Reshaping a minibinder against an endonuclease domain-containing protein

A lone tryptophan sits on a strand at one end of the site, in a surface that mixes leucines and valines with charged side chains. The target is an endonuclease domain-containing protein from Candidatus Binatus sp., possibly just one domain of it, and a 78-residue minibinder meets it with its second and third helices. Every structure and outcome here is computed, and none is confirmed by experiment.

Target sequence: MPSSESSHETARKLRRQQTAAEQILWRHLRGRRICNAKFRRQFPIGPYFTDFCSIERRVIVELDGSQHADHSGDDEVRTSYLISRGYLVLRFWNDQVLKSADAVLAGIEKVLSLDSSES

Starting binder: QEIVEEIMRRFARRAAGRSPSELIELILEFMLLFRNLARRMQASPKSGSARSRRKRKQIYRLMQDFRRMLKNLQRKQQ

Co-folded model of the target and the binder:
Amino acid sequence: MPSSESSHETARKLRRQQTAAEQILWRHLRGRRICNAKFRRQFPIGPYFTDFCSIERRVIVELDGSQHADHSGDDEVRTSYLISRGYLVLRFWNDQVLKSADAVLAGIEKVLSLDSSES
Amino acid sequence: QEIVEEIMRRFARRAAGRSPSELIELILEFMLLFRNLARRMQASPKSGSARSRRKRKQIYRLMQDFRRMLKNLQRKQQ
């Protein structure tokens, strides 16, 4: 009885962290708040749903769960596809967003600012 | 081929002696440069040529290399 509830509790905790990190980022990305860039949530590109996508700026922001995704060959294939469609893919860990949201947002802003000044 | 080599030489010069946080910013800057270069090549009249496709594929590979470098640096900073 203790071990099976611990497994379900771990899964629920991970889902809560994902949801919280997504909400933090969306609060700052929505409404063209960063560099006047339009972001959409859960936007499809080919066979993949992206966490946050700015179509006109060709920037995708992805959130990774607690590091298990860093070993996946599926992530490599997915990212190669998105890059070939002309997108820059920025990837952050959920706990980076939860612990250091300002740094994550500064990185996104840096990319969008550089893109605007070079256009 | 020449422009990709020039960009990589510039990256190497600017990366020397930098802190991990400075490298993260530099890597992001160069990933953007590579994406913009590939987009300009795709918009070119010669975009369908084998030469253009080979160069864009090289650029996509470099963007993946830079993304992996970024991931490693971000992990080390945690």
């Amino acid at each position: 009885m203790p071990s099976s509830e611990s497994s379900h509790e771990t899964a629920r905790k991970l889902r809560r962290q994902q949801t919280a990190a997504e909400q933090i980022l969306w609060r700052h990305l929505r409404g063209r708040r960063i560099c006047n860039a339009k972001f959409r949530r859960q936007f499809p590109i080919g066979p993949y749903f992206t966490d946050f996508c700015s179509i006109e700026r060709r920037v995708i922001v992805e959130l990774d769960g607690s590091q298990h995704a860093d070993h996946s060959g599926d992530d490599e294939v997915r990212t190669s596809y998105l890059i070939s469609r002309g997108y820059l893919v920025l990837r952050f860990w959920n706990d980076q967003v939860l612990k250091s949201a300002d740094a994550v947002l500064a990185g996104i802003e840096k990319v969008l600012s550089l893109d605007s000044s070079e256009s | 081929q020449e422009i990709v080599e020039e960009i990589m030489r510039r990256f190497a010069r600017r990366a020397a002696g930098r802190s991990p946080s400075e490298l993260i910013e530099l890597i992001l800057e160069f990933m953007l440069l590579f994406r913009n270069l590939a987009r300009r090549m795709q918009a070119s009249p010669k975009s369908g040529s084998a030469r253009s496709r080979r160069k864009r594929k090289q650029i996509y590979r470099l963007m993946q290399d830079f993304r992996r470098m970024l991931k490693n640096l971000q992990r080390k900073q945690q």

All mutations are in the binder. Each candidate is made from the current lead, initially the starting design, and compared with it.

What does R35L do? On the second helix, R35 hydrogen-bonds to the backbone of the target's R57 and R58, rests against G86 and forms a salt bridge with D115. The mutation is predicted to weaken binding greatly and is dropped. No reliable pose emerges. Leucine can make none of those polar contacts, and the starting design may have too little grip elsewhere to spare them.

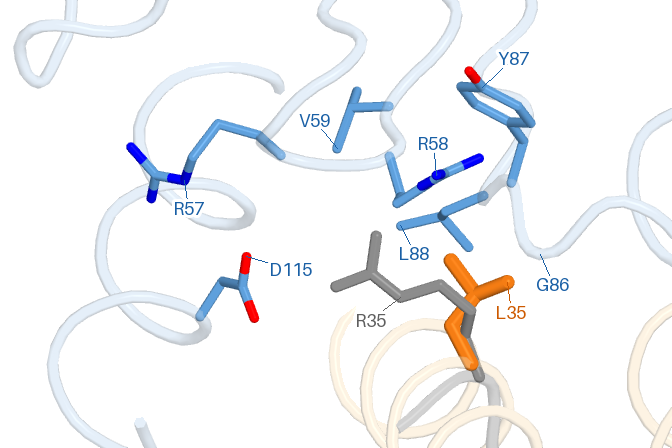
R35L, overlaid on the earlier pose near the target's R57, R58 and D115, with the old side chain gray, the new one orange and target residues blue. Throughout, dashed lines are the polar contacts of just the one model drawn; the text follows the consensus of the predictions, so the two can differ.

How does Y60T+Q64L fare on the third helix? Y60 lies against the target's I83 and S84, while Q64 hydrogen-bonds to E76 and touches T79 and I83. The pair is predicted to strengthen binding by a large margin and becomes the current lead. T60 now meets the target's S80 and I83, and L64 covers E76, T79 and I83, although the binder's R67 loses its salt bridge to E76. A smaller residue and a greasier one may let the helices sit together more comfortably, but neither can be credited alone.

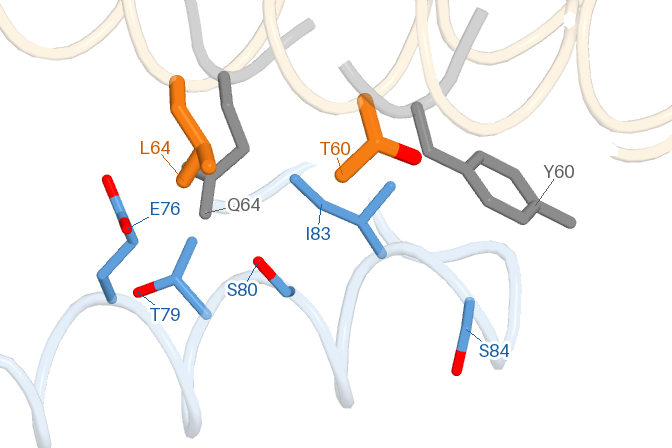
Y60T+Q64L beside the target's E76, T79, S80, I83 and S84.

Consider E29G+R39N. E29 touches the target's L114, and R39 leans on G86 and R58, despite sharing the latter's charge. What happens when both are shortened? The change is predicted to destabilize the complex severely, and the lead stays. The binder has no dependable placement. Glycine may loosen the helix, and asparagine may fall short of the target, outweighing any relief from repulsion.

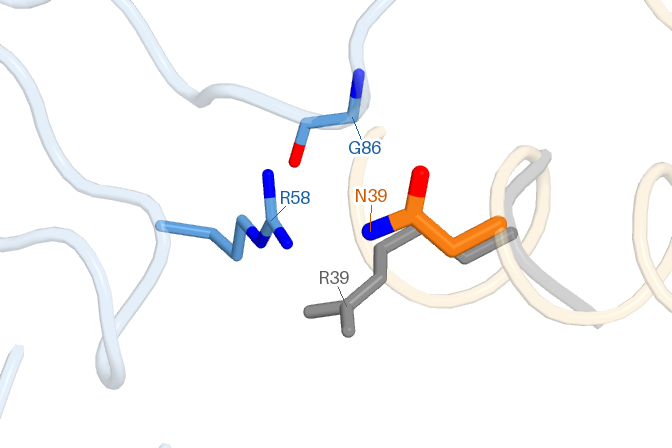
R39N, overlaid on the earlier pose beside the target's R58 and G86.

Does side-chain shape matter in L28I+L32I? L28 contacts the target's G107 and V111, and L32 reaches L88, V111, L114 and D115. This candidate is predicted to weaken binding and is set aside. I28 shifts to the target's V111 and L114, while I32 keeps only L114 and D115. Isoleucine branches closer to the backbone than leucine, so one or both replacements probably fit this hydrophobic patch less well.

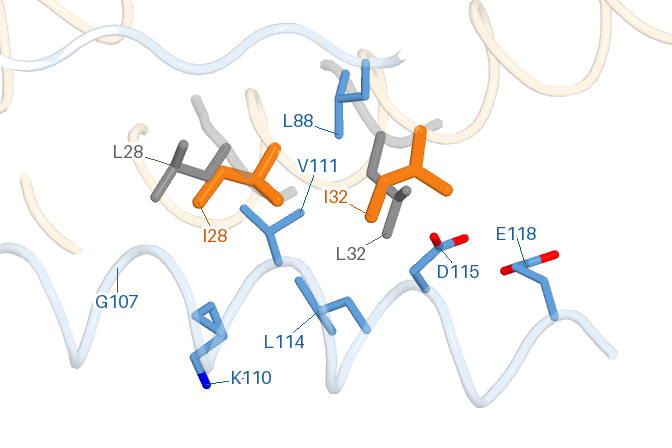
L28I+L32I near the target's L88, G107, V111, L114 and D115.

What about A38M+K71Q? A38 has no lasting contact with the target. K71 forms a salt bridge with the target's D64 and touches W93, but also lies against the positive R91. Together the mutations are predicted to stabilize the complex, and both are carried forward. M38 only grazes the target's I83 and G86, Q71 stays against R91, and the binder's Q42 gains a hydrogen bond to the S84 backbone. Removing a like charge beside R91 is a plausible benefit, though methionine may contribute too.

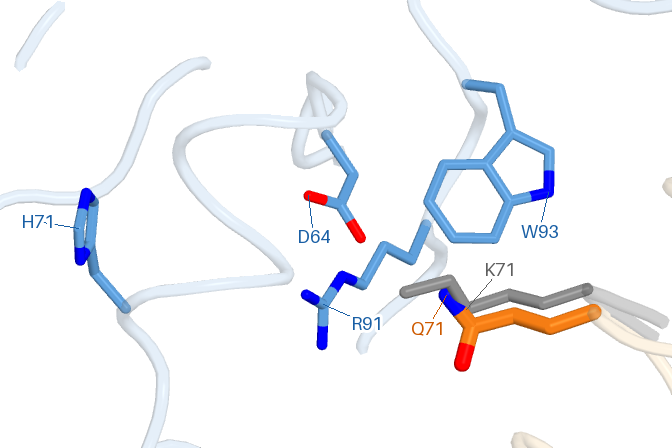
K71Q among the target's D64, R91 and W93.

Where does L28H+Q74E take the design? L28 sits on the target's G107 and V111, and Q74 on F92 and Q96. The candidate is predicted to weaken binding sharply, so it is discarded. No trustworthy pose is found. A polar ring against valine or a new charge against phenylalanine could each be responsible.

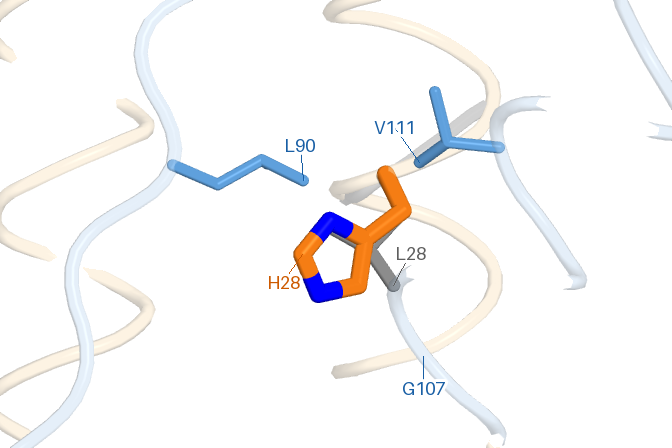
L28H, overlaid on the earlier pose near the target's L90, G107 and V111.

E29I replaces the glutamate that touches the target's L114. What difference does that make? Predicted binding is essentially unchanged, and the lead keeps E29. I29 touches the same leucine, while the binder's L28 loses contact with G107. The charge at position 29 appears dispensable, yet a greasier side chain adds no new partner.

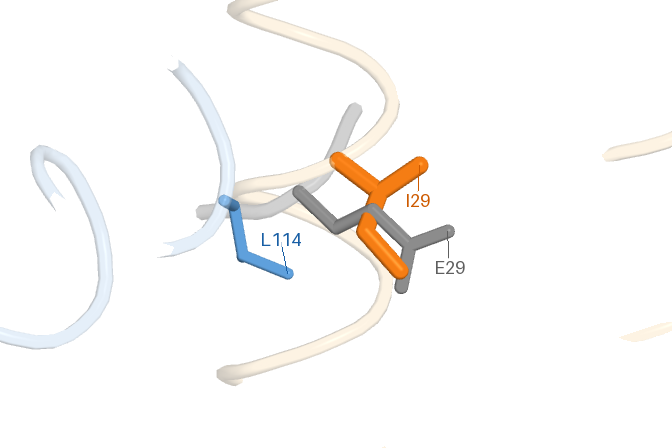
E29I beside the target's L114.

And M31F+L32I? Both original residues touch the target's L88, and L32 also meets L114 and D115. The pair is predicted to destabilize the complex greatly and is not kept. F31 still contacts the target's L88, but I32 loses it. Both candidates containing L32I have fared poorly, which casts suspicion on isoleucine, although the rigid phenylalanine may also fit badly. The modest contact changes do not explain so large a drop.

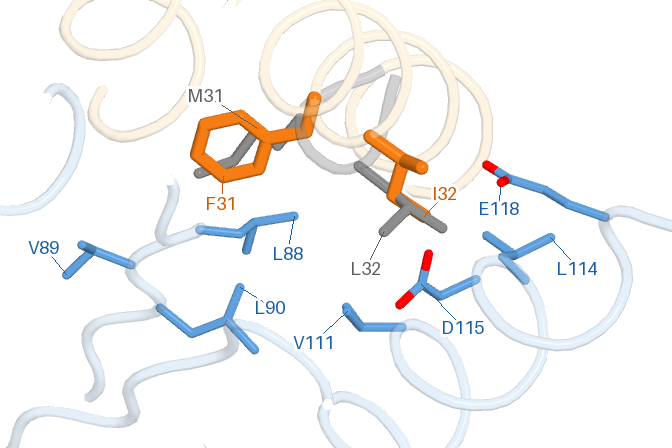
M31F+L32I near the target's L88, V111, L114 and D115.

How does the interface respond to L32Y+L64Q? L32 lies on the target's L88, L114 and D115, and L64 on E76, T79 and I83. The complex is predicted to be about as stable as before, and the lead stands. Y32 gives up the target's L88 but hydrogen-bonds to D115, E118 and the L114 backbone, while Q64 hydrogen-bonds to E76 and S80. New polar bonds may offset lost packing. The return to glutamine also hints that leucine 64 was not the whole of the earlier gain.

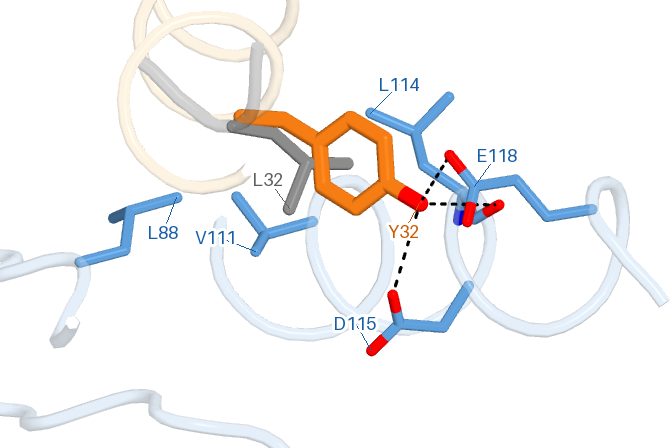
L32Y near the target's L88, L114, D115 and E118.

Take R35V+Q71E. R35 bonds to the target's R57 backbone and D115 while lying along R58, G86, Y87 and L88, and Q71 touches R91. Which way does the balance tip? These mutations are predicted to weaken binding, and neither is retained. E71 forms a salt bridge with the target's R91, but V35 keeps only Y87 and L88. Valine may cover too little of what arginine did, or glutamate may sit poorly near the target's acidic D64.

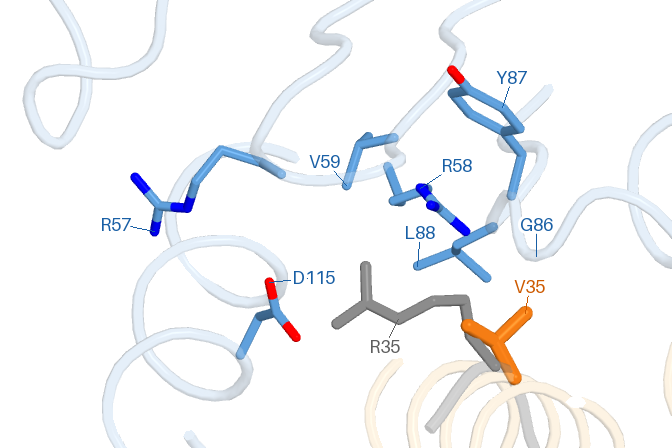
R35V near the target's R57, R58, Y87, L88 and D115.

What follows from L28N alone, where leucine contacts the target's G107 and V111? It is predicted to destabilize the complex badly, and leucine stays. N28 touches only V111. Asparagine is close to leucine in size, so the likely cost is pressing a polar amide against a nonpolar surface. That would also fit the earlier result with histidine.

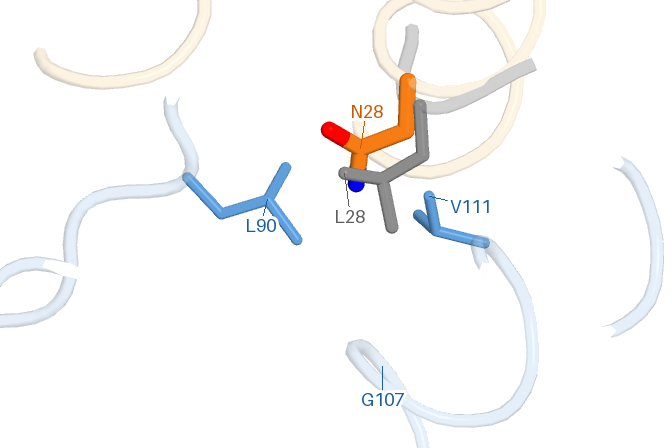
L28N near the target's L90, G107 and V111.

K46D reverses a charge in a binder loop that makes no consistent target contact. Does the interface notice? Predicted binding hardly moves, and the lead is unchanged. D46 finds no steady partner either, so its charge is probably too remote to matter.

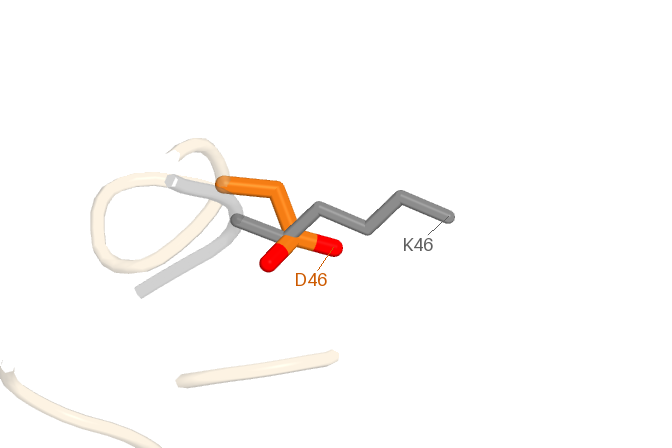
K46D, with no target residue close enough to be drawn.

What comes of R67K+R75E? R67 forms a salt bridge with the target's D75 and a hydrogen bond with T79, close to R91, while the binder's R75 rests on W93. No real change in stability is predicted, so the pair is passed over. K67 keeps the salt bridge and touches the target's T79 and V89, and E75 merely brushes W93. Lysine seems able to supply the charge at 67, and the tryptophan contact from 75 may be worth little.

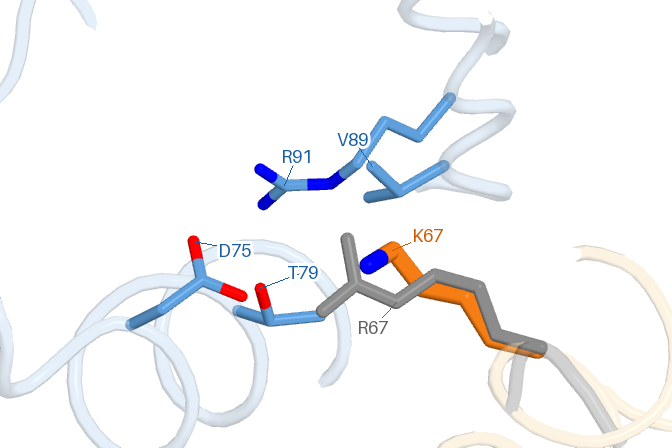
R67K among the target's D75, T79, V89 and R91.

L70 sits on the third helix without a steady target contact. What does L70F make of that position? The mutation is predicted to strengthen binding and joins the current lead. F70 reaches the target's L90 and F92. The binder's L32 also regains V111, R67 picks up V89, and Q74 hydrogen-bonds to the A103 backbone. The larger ring probably spans a gap that leucine left open, covering hydrophobic residues on the target's strand.

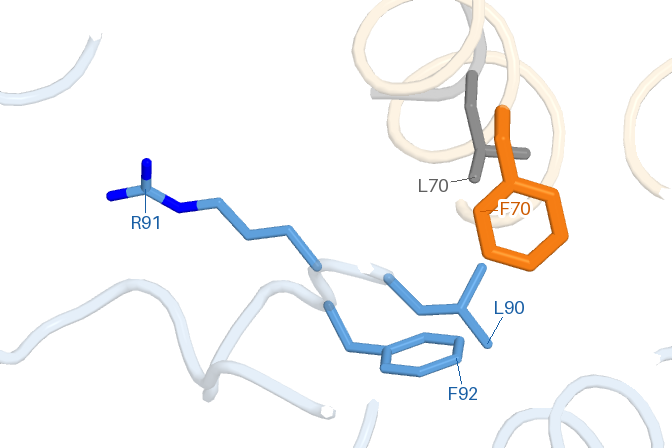
L70F beside the target's L90, R91 and F92.

Is R75K any different from the arginine, which now touches the target's W93 and forms a salt bridge with D95? The predicted complex is about equally stable, and R75 remains. K75 makes both contacts, as one might expect from another long, positive side chain.

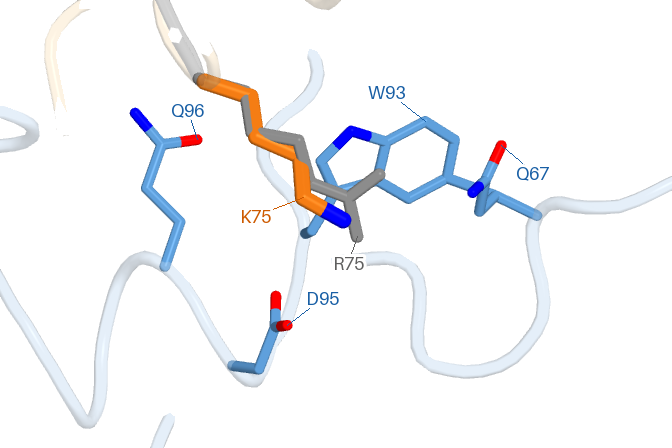
R75K near the target's W93, D95 and Q96.

How about L64M, at the leucine lying on the target's T79 and I83? Binding is predicted to stay much the same, so the lead keeps leucine. M64 touches the target's E76, T79 and S80 but leaves I83. This stretch of helix seems to accept several side chains of moderate length.

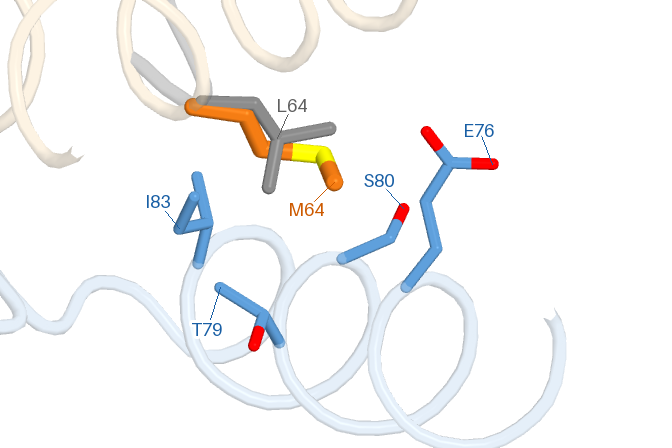
L64M along the target's E76, T79, S80 and I83.

What is the effect of R35I+R67K? R35 bonds to the target's R57 backbone and D115, and R67 to D75 and T79. Little change in binding is predicted, and the pair is not adopted. I35 lies on the target's G86, Y87 and L88, K67 preserves the D75 salt bridge, and the binder's R39 gains hydrogen bonds to the R58 and G86 backbones. Arginine 35 is therefore replaceable in this setting. R39 may be compensating, or the improved third helix may provide support that the starting design lacked when it received leucine.

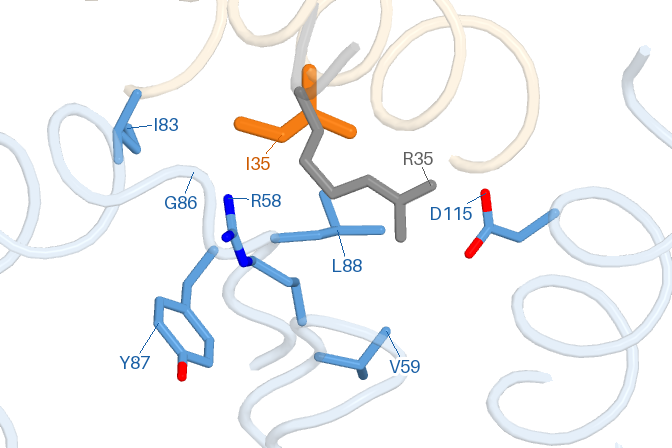
R35I near the target's R58, G86, Y87, L88 and D115.

What does T60S+R75L bring? T60 contacts the target's S80 and I83, and R75 meets W93 and D95. The predicted stability holds level, and the lead is retained. S60 only skims its two partners, while L75 keeps the target's W93 without the salt bridge. Neither the threonine methyl group nor the charge at 75 appears essential.

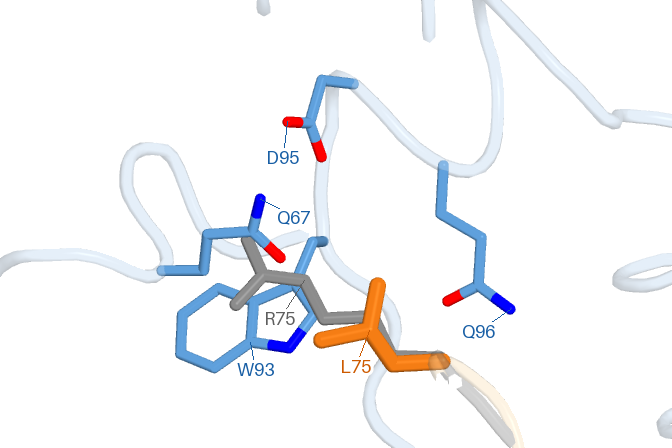
R75L near the target's W93, D95 and Q96.

The best design overall carries A38M+Y60T+Q64L+L70F+K71Q. It is predicted to bind far more strongly than the starting design, with a confidently modelled interface.

Final binder: QEIVEEIMRRFARRAAGRSPSELIELILEFMLLFRNLMRRMQASPKSGSARSRRKRKQITRLMLDFRRMFQNLQRKQQ

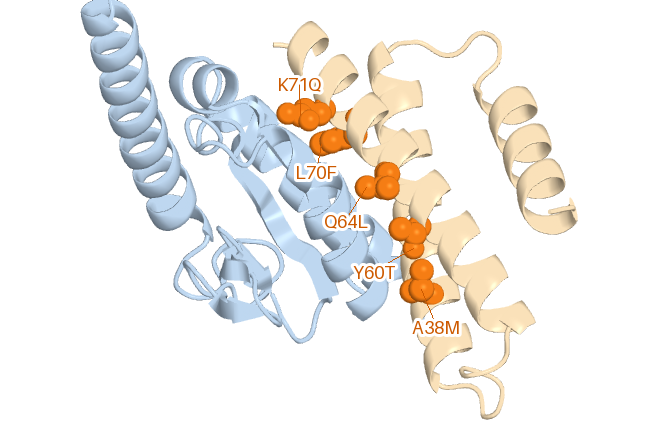
The whole final complex, with the target pale blue, the binder pale orange and side chains that differ from the start shown as orange spheres.

What, then, does this target want from a binder? The predictions favor hydrophobic cover over two neighboring patches. On the binder's second helix, L28, M31 and L32 cover the target's L88, V111 and L114, and leucine at 28 has the clearest support. On the third, phenylalanine at 70 reaches the target's L90 and F92. Along the target helix bearing T79 and I83, the favored arrangement is a small residue at binder position 60 with leucine or methionine at 64.

Around these patches, the predictions favor keeping a positive residue at binder position 67 for the target's D75, and neutral glutamine at 71 beside R91, though that choice was never tested alone. Arginine is the safest option at 35, where it meets the target's R57 backbone and D115, with isoleucine tolerated in the improved design alongside K67. Binder position 75 accepts varied side chains despite touching the tryptophan, and the substitutions E29I and K46D make little difference. The clearest thing to avoid is a polar residue at 28. Isoleucine at 32, a shortened 35 in the unimproved design, and glycine at 29 together with asparagine at 39 are also predicted to be poor choices.